The surface covered by this nanobody combines helix, strand and loop, with exposed hydrophobic side chains bordered by polar and basic ones. It belongs to a putative transcriptional regulator from Caldisphaera, and the sequence shown may be one domain of that protein. All structures and binding effects described here come from computation, not experiment.

Target: MSQDKCELTQNLWEKLAKKWTLAVVYNLGKSNGSGFNELKNNIGNISPSSLVERLTELESMGIIKREVIPNKPPRVLYKLTKKGEELYNILDQLVSWYLKNSEVIIGNKEIA

Starting nanobody: EVQLVESGGGLVQAGGSLRLSCVASGIPFFFFESAWYRQPPGNERDWVATIIGGETYEADSVKGRFTVSRDNAKNTLYLQMNSLEPEDTATYYCWDEIYDIWGQGTLVTVSS

Structure prediction before any mutation:
Amino acid sequence: MSQDKCELTQNLWEKLAKKWTLAVVYNLGKSNGSGFNELKNNIGNISPSSLVERLTELESMGIIKREVIPNKPPRVLYKLTKKGEELYNILDQLVSWYLKNSEVIIGNKEIA
Amino acid sequence: EVQLVESGGGLVQAGGSLRLSCVASGIPFFFFESAWYRQPPGNERDWVATIIGGETYEADSVKGRFTVSRDNAKNTLYLQMNSLEPEDTATYYCWDEIYDIWGQGTLVTVSS
Repeated sequence: MSQDKCELTQNLWEKLAKKWTLAVVYNLGKSNGSGFNELKNNIGNISPSSLVERLTELESMGIIKREVIPNKPPRVLYKLTKKGEELYNILDQLVSWYLKNSEVIIGNKEIA
Repeated sequence: EVQLVESGGGLVQAGGSLRLSCVASGIPFFFFESAWYRQPPGNERDWVATIIGGETYEADSVKGRFTVSRDNAKNTLYLQMNSLEPEDTATYYCWDEIYDIWGQGTLVTVSS
């Protein structure tokens, strides 16, 4: 339980708590696949290089996948995997908790 | 501001080879979803080859003869063109999806 769990938890934080990482997962969970620039625009204020880095890491973790549509030229959609959908469901619960507990901070009653 | 500059074009005899380069400048750049297109004289721009992450895709007309690659340490995208045919005569352009930018092109002329 002790050392191995501590290391796994630290790895979790180092990877998932990076800026933008959970925003990428959450935005992909709100859509049925997204191209790179659509995703970048939906997140807002993320640089292309930061988004590339986050997508690469999430793919290596098996949380997202690239689906290549075999057109000419090919087209790319980023999607959640089954594992990624499970993470999205946890994040959606977190968002619900936040909205209930932080209404004064939000100041907006209509959330999409 | 990011700019793409192609080079390596020229006159070559049928059966010959050329290697085109596309150098990115302006800021640190990373070729991630990038492509080569070509415009034959008097015709529309046609897709040639694409690199997505570490995978490559080629149009049927160049499959087995052209190879796209990258060297991100040098901010350069390459197109290796082998077994050139007169029908490959065109202005070749590199394009990057992430920044949605085009180079100005390099002319390849293949003589019979």

Residues are numbered sequentially along each chain, without an antibody numbering scheme. The target presents F36, N37, P48 and V52 on helices, V68, V76 and Y78 on strands, and K72, P73 and P74 on a loop. The binder meets the helices with CDR1 and CDR3, the strands with CDR1 and CDR2, and the loop with CDR2 and framework residues W47 and D60. Mutations are always in the binder, and each trial is made on and compared with the running best, initially the starting design.

The first trial is F32M+Y57K. F32 in CDR1 rests on target V52, while Y57 in CDR2 covers target V68 and P74. Predicted affinity decreases sharply, and the variant cannot be placed reliably on the target. Exchanging rings for flexible chains, one of them charged, may weaken both nonpolar contacts.

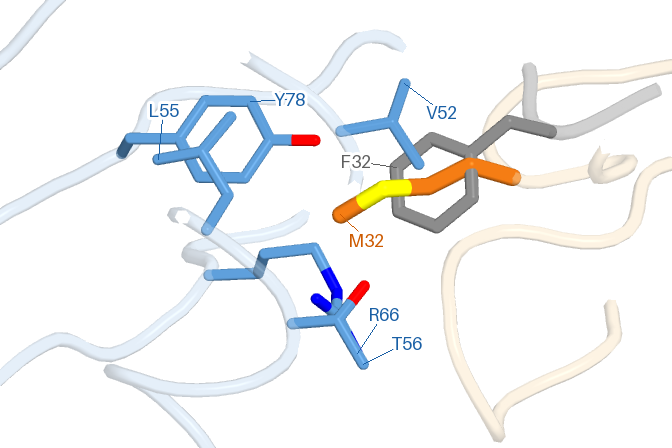
F32M near target V52, L55, T56, R66 and Y78, with the old side chain gray, the new one orange and target residues blue. The close-ups each come from a single predicted structure, whose polar contacts are dashed; only those that persist from model to model count as bonds in the text.

Trial 2, I52P+Y57I, alters CDR2, where I52 lies against target V68, P74 and V76, and Y57 shares the V68 and P74 contacts. The pair is predicted to be severely damaging. No dependable binding arrangement emerges. Proline could distort the backbone, and isoleucine lacks the broad face of tyrosine.

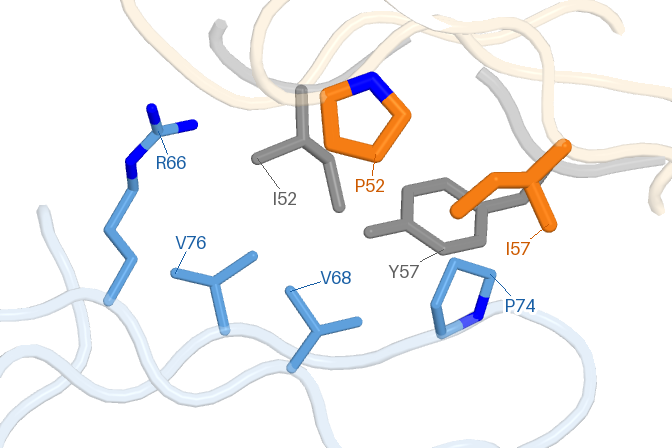
I52P+Y57I laid onto the earlier design's pose, with target R66, V68, P74 and V76.

In trial 3, I52E+G53Q replaces the same isoleucine and the adjacent glycine, which only grazes target R66. This is a far poorer predicted binder, and its position on the target is uncertain. Burying a carboxylate among valines and proline would be costly, although the glutamine may also contribute.

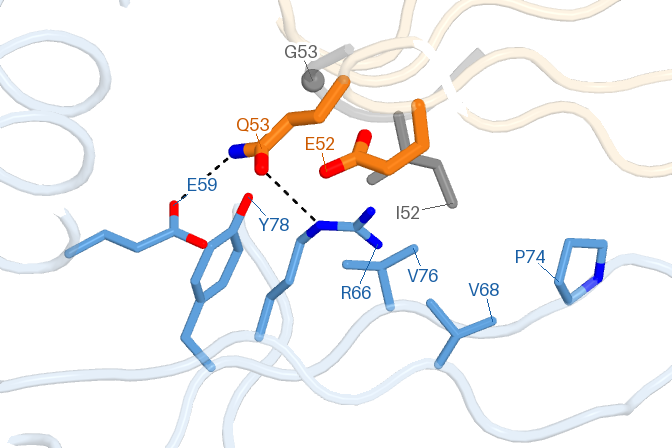
I52E+G53Q with target E59, R66, V68, P74, V76 and Y78.

Trial 4 combines Y57L+I98A. Y57 covers target V68 and P74, and I98 in CDR3 sits against target F36 and P48. The variant scores far below the running best and has no well-defined docking. Both side chains stay nonpolar but shrink, so lost contact area is a plausible cause.

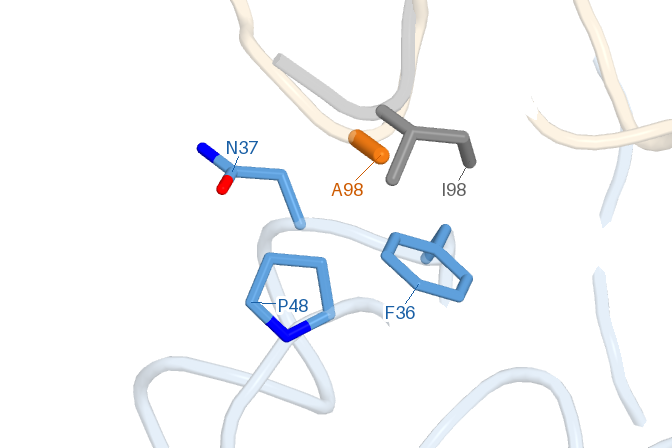
I98A beside target F36, N37 and P48.

F32I+I52Q, the fifth trial, changes the ring on target V52 and the isoleucine on target V68, P74 and V76. It is predicted to diminish binding greatly. The modelled complex is too uncertain to show new contacts, but a polar amide seems a poor substitute in a hydrophobic cluster.

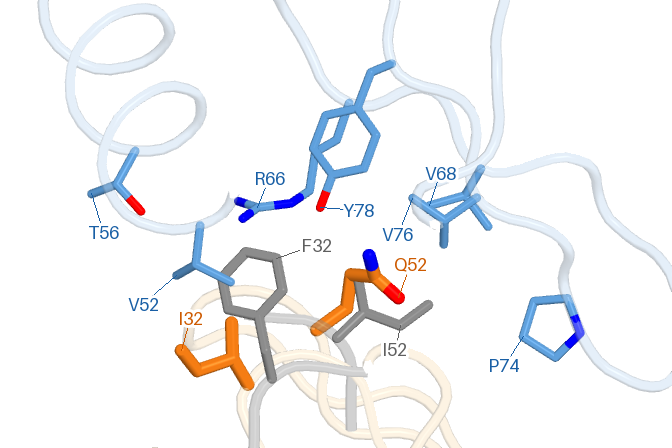
F32I+I52Q with target V52, T56, R66, V68, P74, V76 and Y78.

Trial 6 is G53A+Y99H. G53 brushes target R66, and Y99 in CDR3 leans on target P48. The mutations are predicted to be tolerated, with essentially no change, and the starting design remains the running best. A53 still only brushes R66, while H99 keeps the P48 contact, probably because it too offers proline a flat ring.

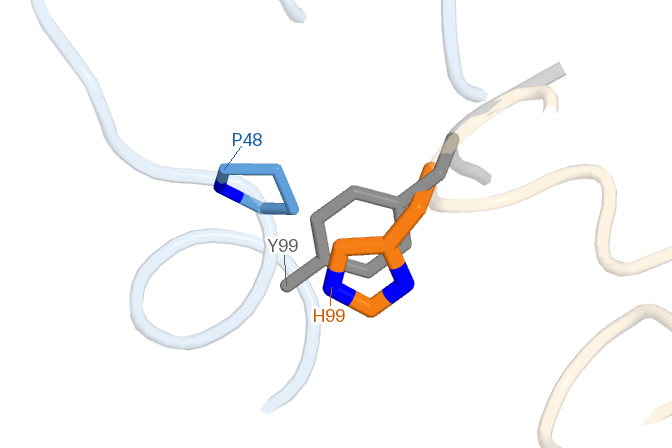
Y99H against target P48.

Trial 7, I52F+Y57I, returns to the CDR2 pair that covers target V68 and P74, with I52 also reaching V76. Predicted affinity decreases. F52 retains V68 and V76 but loses P74, I57 retains only P74, and binder E33 gains contact with target Y78. The original pair's overlapping coverage is gone, suggesting that shape matters as well as hydrophobicity.

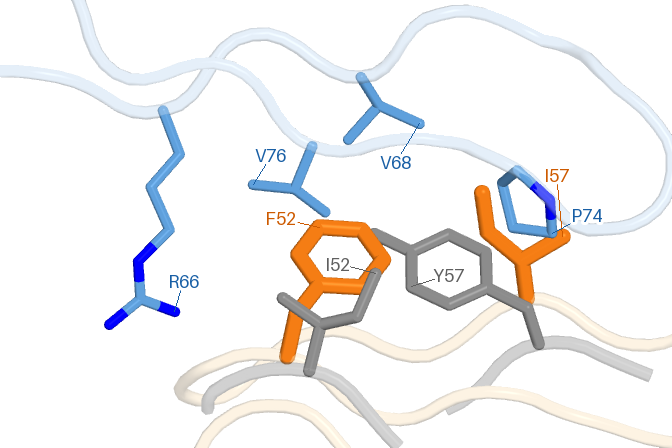
I52F+Y57I with target R66, V68, P74 and V76.

Trial 8 introduces G53D+E58Y in CDR2. G53 is at the edge of target R66, and E58 has no persistent target contact. The pair is predicted to boost binding and becomes the running best. D53 forms a salt bridge with R66, as does binder E33, although binder I98 loses target P48. Charge pairing is the likely benefit. Y58 makes no lasting contact, but an indirect contribution cannot be excluded.

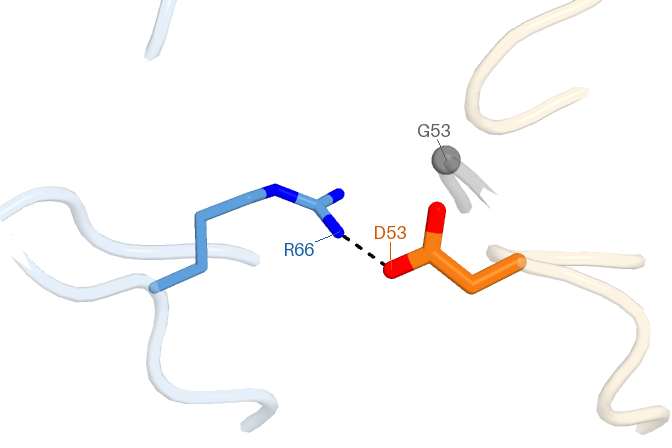
G53D next to target R66.

In trial 9, D53S+Y99K replaces the aspartate paired with target R66 and the ring on target P48. The result scores below the running best. S53 hydrogen-bonds to R66, but both its predecessor's salt bridge and that of binder E33 disappear, and K99 finds no stable partner. Either the weaker charge pairing or the uncovered proline could account for the decline.

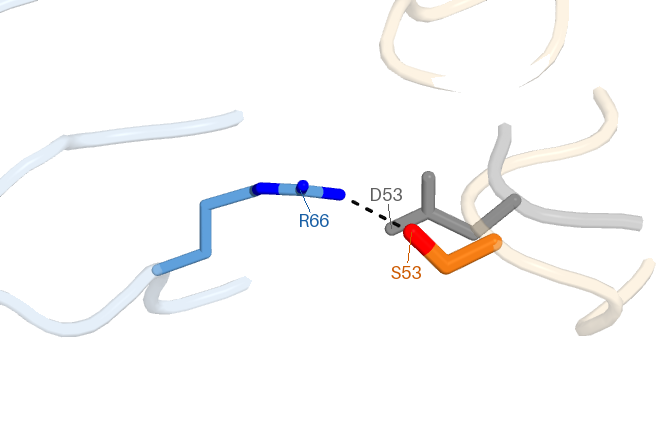
D53S next to target R66.

Trial 10 makes T50A+Y99F, where T50 in CDR2 touches target P74 and Y99 touches target P48. The variant is a poorer predicted binder. A50 and F99 both keep those partners, so the contacts do not explain the loss.

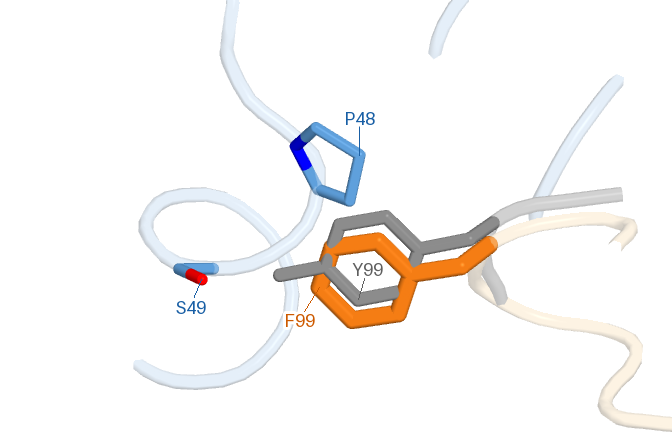
Y99F with target P48 and S49.

Trial 11 tests I52L+Y99D, changing the residue on target V68, P74 and V76 and the ring over target P48. Predicted affinity decreases steeply. L52 misses P74 and D99 leaves P48. Binder E33 also loses target R66 and V76, and binder Y57 loses V68. Leucine's different branching may unsettle the cluster, though the aspartate could equally be responsible.

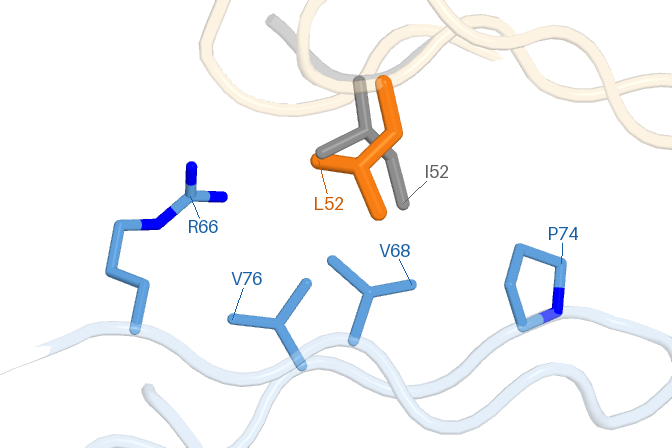
I52L with target R66, V68, P74 and V76.

Next comes T50I+Y99V, trial 12, at the residues that touch target P74 and P48, respectively. It scores far below the running best. I50 meets target P73 instead of P74, and V99 has no lasting contact. Binder E33 loses its salt bridge and binder Y57 loses target V68. Added bulk at position 50 may displace its neighbours, while valine seems too short to reach P48.

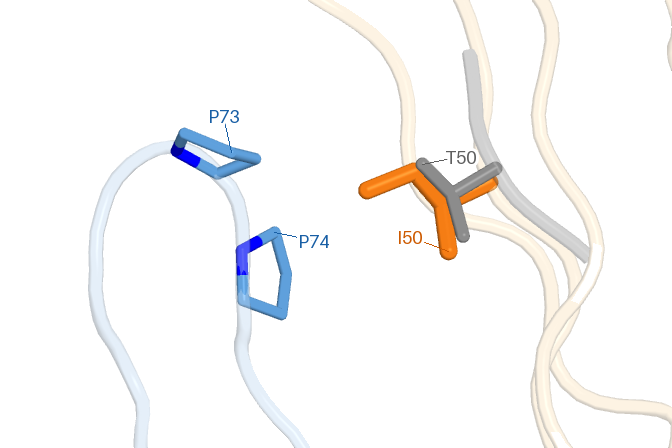
T50I with target P73 and P74.

Trial 13, T50Y+I52Q, alters residues that share target P74, with I52 also on V68 and V76. The combination is predicted to be damaging. The binder shifts: Y50 spans target P73 and P74, while Q52 touches V76 and hydrogen-bonds to R66 and Y78. Binder F32 gains target F36 and binder Y57 hydrogen-bonds to R66, but the salt bridges to R66 vanish and binder D53 approaches the like-charged target E59. The new bonds apparently fail to repay these costs.

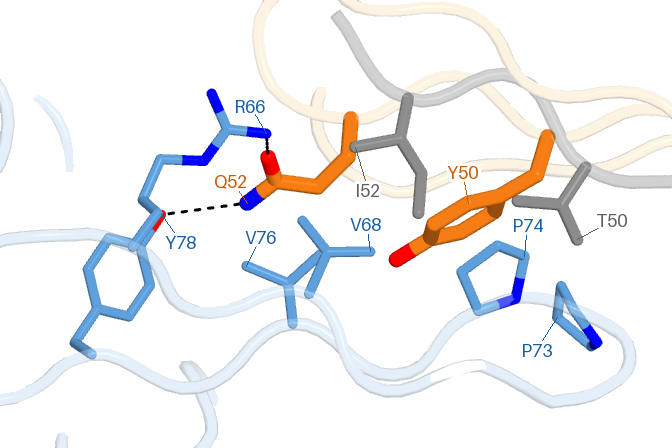
T50Y+I52Q with target R66, V68, P73, P74, V76 and Y78.

Trial 14 changes CDR3 with I98F+Y99I. In the running best, I98 contacts target F36 and V52, and Y99 contacts P48. The pair is predicted to diminish binding. F98 keeps its partners and adds P48, and binder E97 and D100 gain contacts with target F36 and N37, respectively. However, I99 disengages and binder E33 loses its salt bridge, which may outweigh the gains.

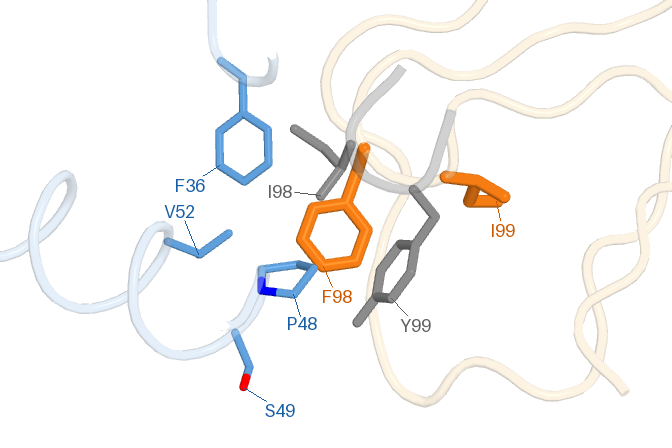
I98F+Y99I with target F36, P48, S49 and V52.

Trial 15 is E33V+T50R. E33 in CDR1 pairs with target R66 and lies against V76, while T50 touches P74. This variant is a poorer predicted binder. R50 stays on P74 and hydrogen-bonds to its backbone, but V33 has no consistent contact. Valine may give up the charge pair without reaching far enough to replace it with nonpolar contact.

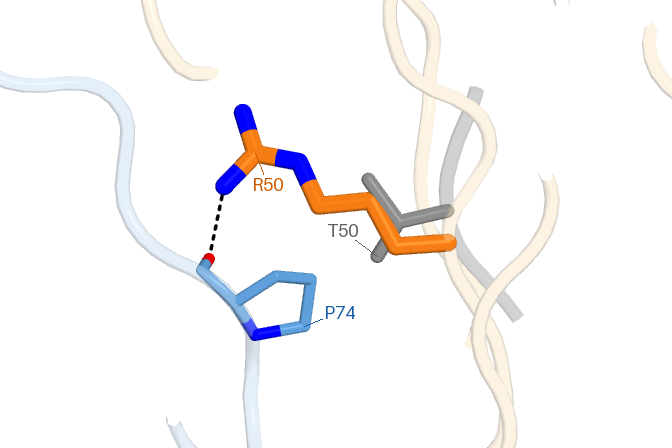
T50R against target P74.

In trial 16, E33L+D53Y replaces the acidic residues paired with target R66, of which E33 also touches V76. Predicted affinity increases, and the variant becomes the running best. L33 nestles against target F36 and V76, Y53 lies along R66 and hydrogen-bonds to target Y78, and binder I98 regains target P48. Together, these close-fitting contacts appear to be worth more than the salt bridges, which may be weakened by exposure to water.

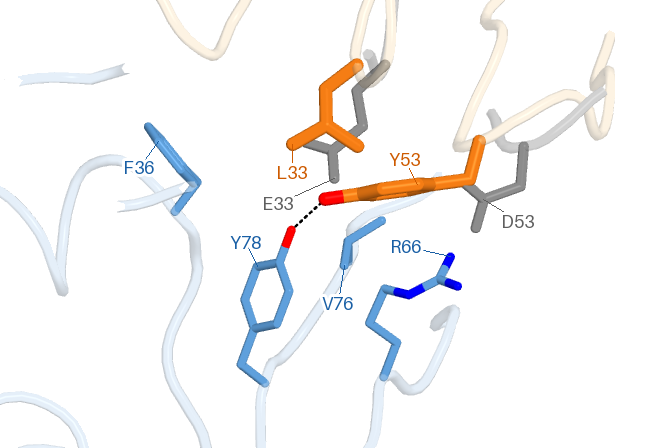
E33L+D53Y with target F36, R66, V76 and Y78.

Trial 17 makes L33N+I98V. L33 contacts target F36 and V76, and I98 contacts F36, P48 and V52. The variant scores below the running best. V98 keeps the same partners, whereas N33 loses F36 and only skims V76. This points to the loss of leucine's nonpolar reach, though the smaller valine may share the cost.

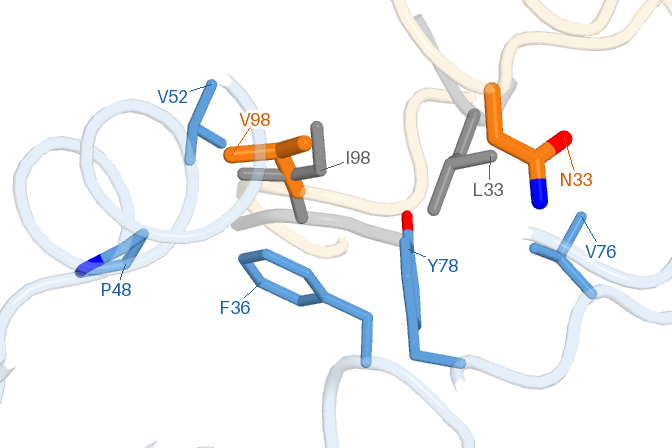
L33N+I98V with target F36, P48, V52, V76 and Y78.

The best design overall is that of trial 16, carrying E33L, G53Y and E58Y relative to the start. It is a far better predicted binder than the starting nanobody, and its modelled interface is moderately confident.

Final nanobody: EVQLVESGGGLVQAGGSLRLSCVASGIPFFFFLSAWYRQPPGNERDWVATIIYGETYYADSVKGRFTVSRDNAKNTLYLQMNSLEPEDTATYYCWDEIYDIWGQGTLVTVSS

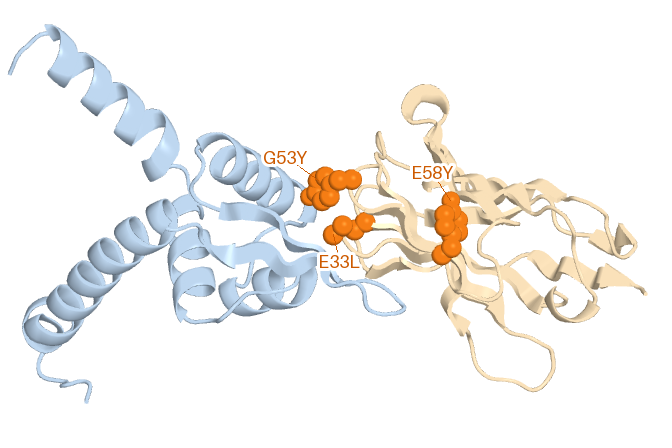
The whole final complex, with the target pale blue, the binder pale orange and side chains that differ from the start as orange spheres.

Because mutations came in pairs, the preferences at individual positions are inferences. The predictions favor well-fitted nonpolar coverage of target V68, P74 and V76 by binder I52 and Y57, with a compact T50 beside P74. They also favor leucine at binder position 33 to link target F36 and V76, together with tyrosine at 53 to lie along R66 and hydrogen-bond to Y78. Acidic residues at those positions are a workable but lower-scoring alternative.

On the helices, the favored arrangement keeps binder F32 on target V52, I98 on F36, P48 and V52, and a ring at position 99 on P48, where histidine appears tolerated in place of tyrosine. Binder W47 on the target loop, the salt bridge from binder D60 to K72 and the backbone hydrogen bond between binder E97 and N37 persist but are untested. The predictions disfavor replacing binder I52 or Y57, even with other hydrophobic residues, shortening L33, or putting charged or aliphatic side chains at position 99.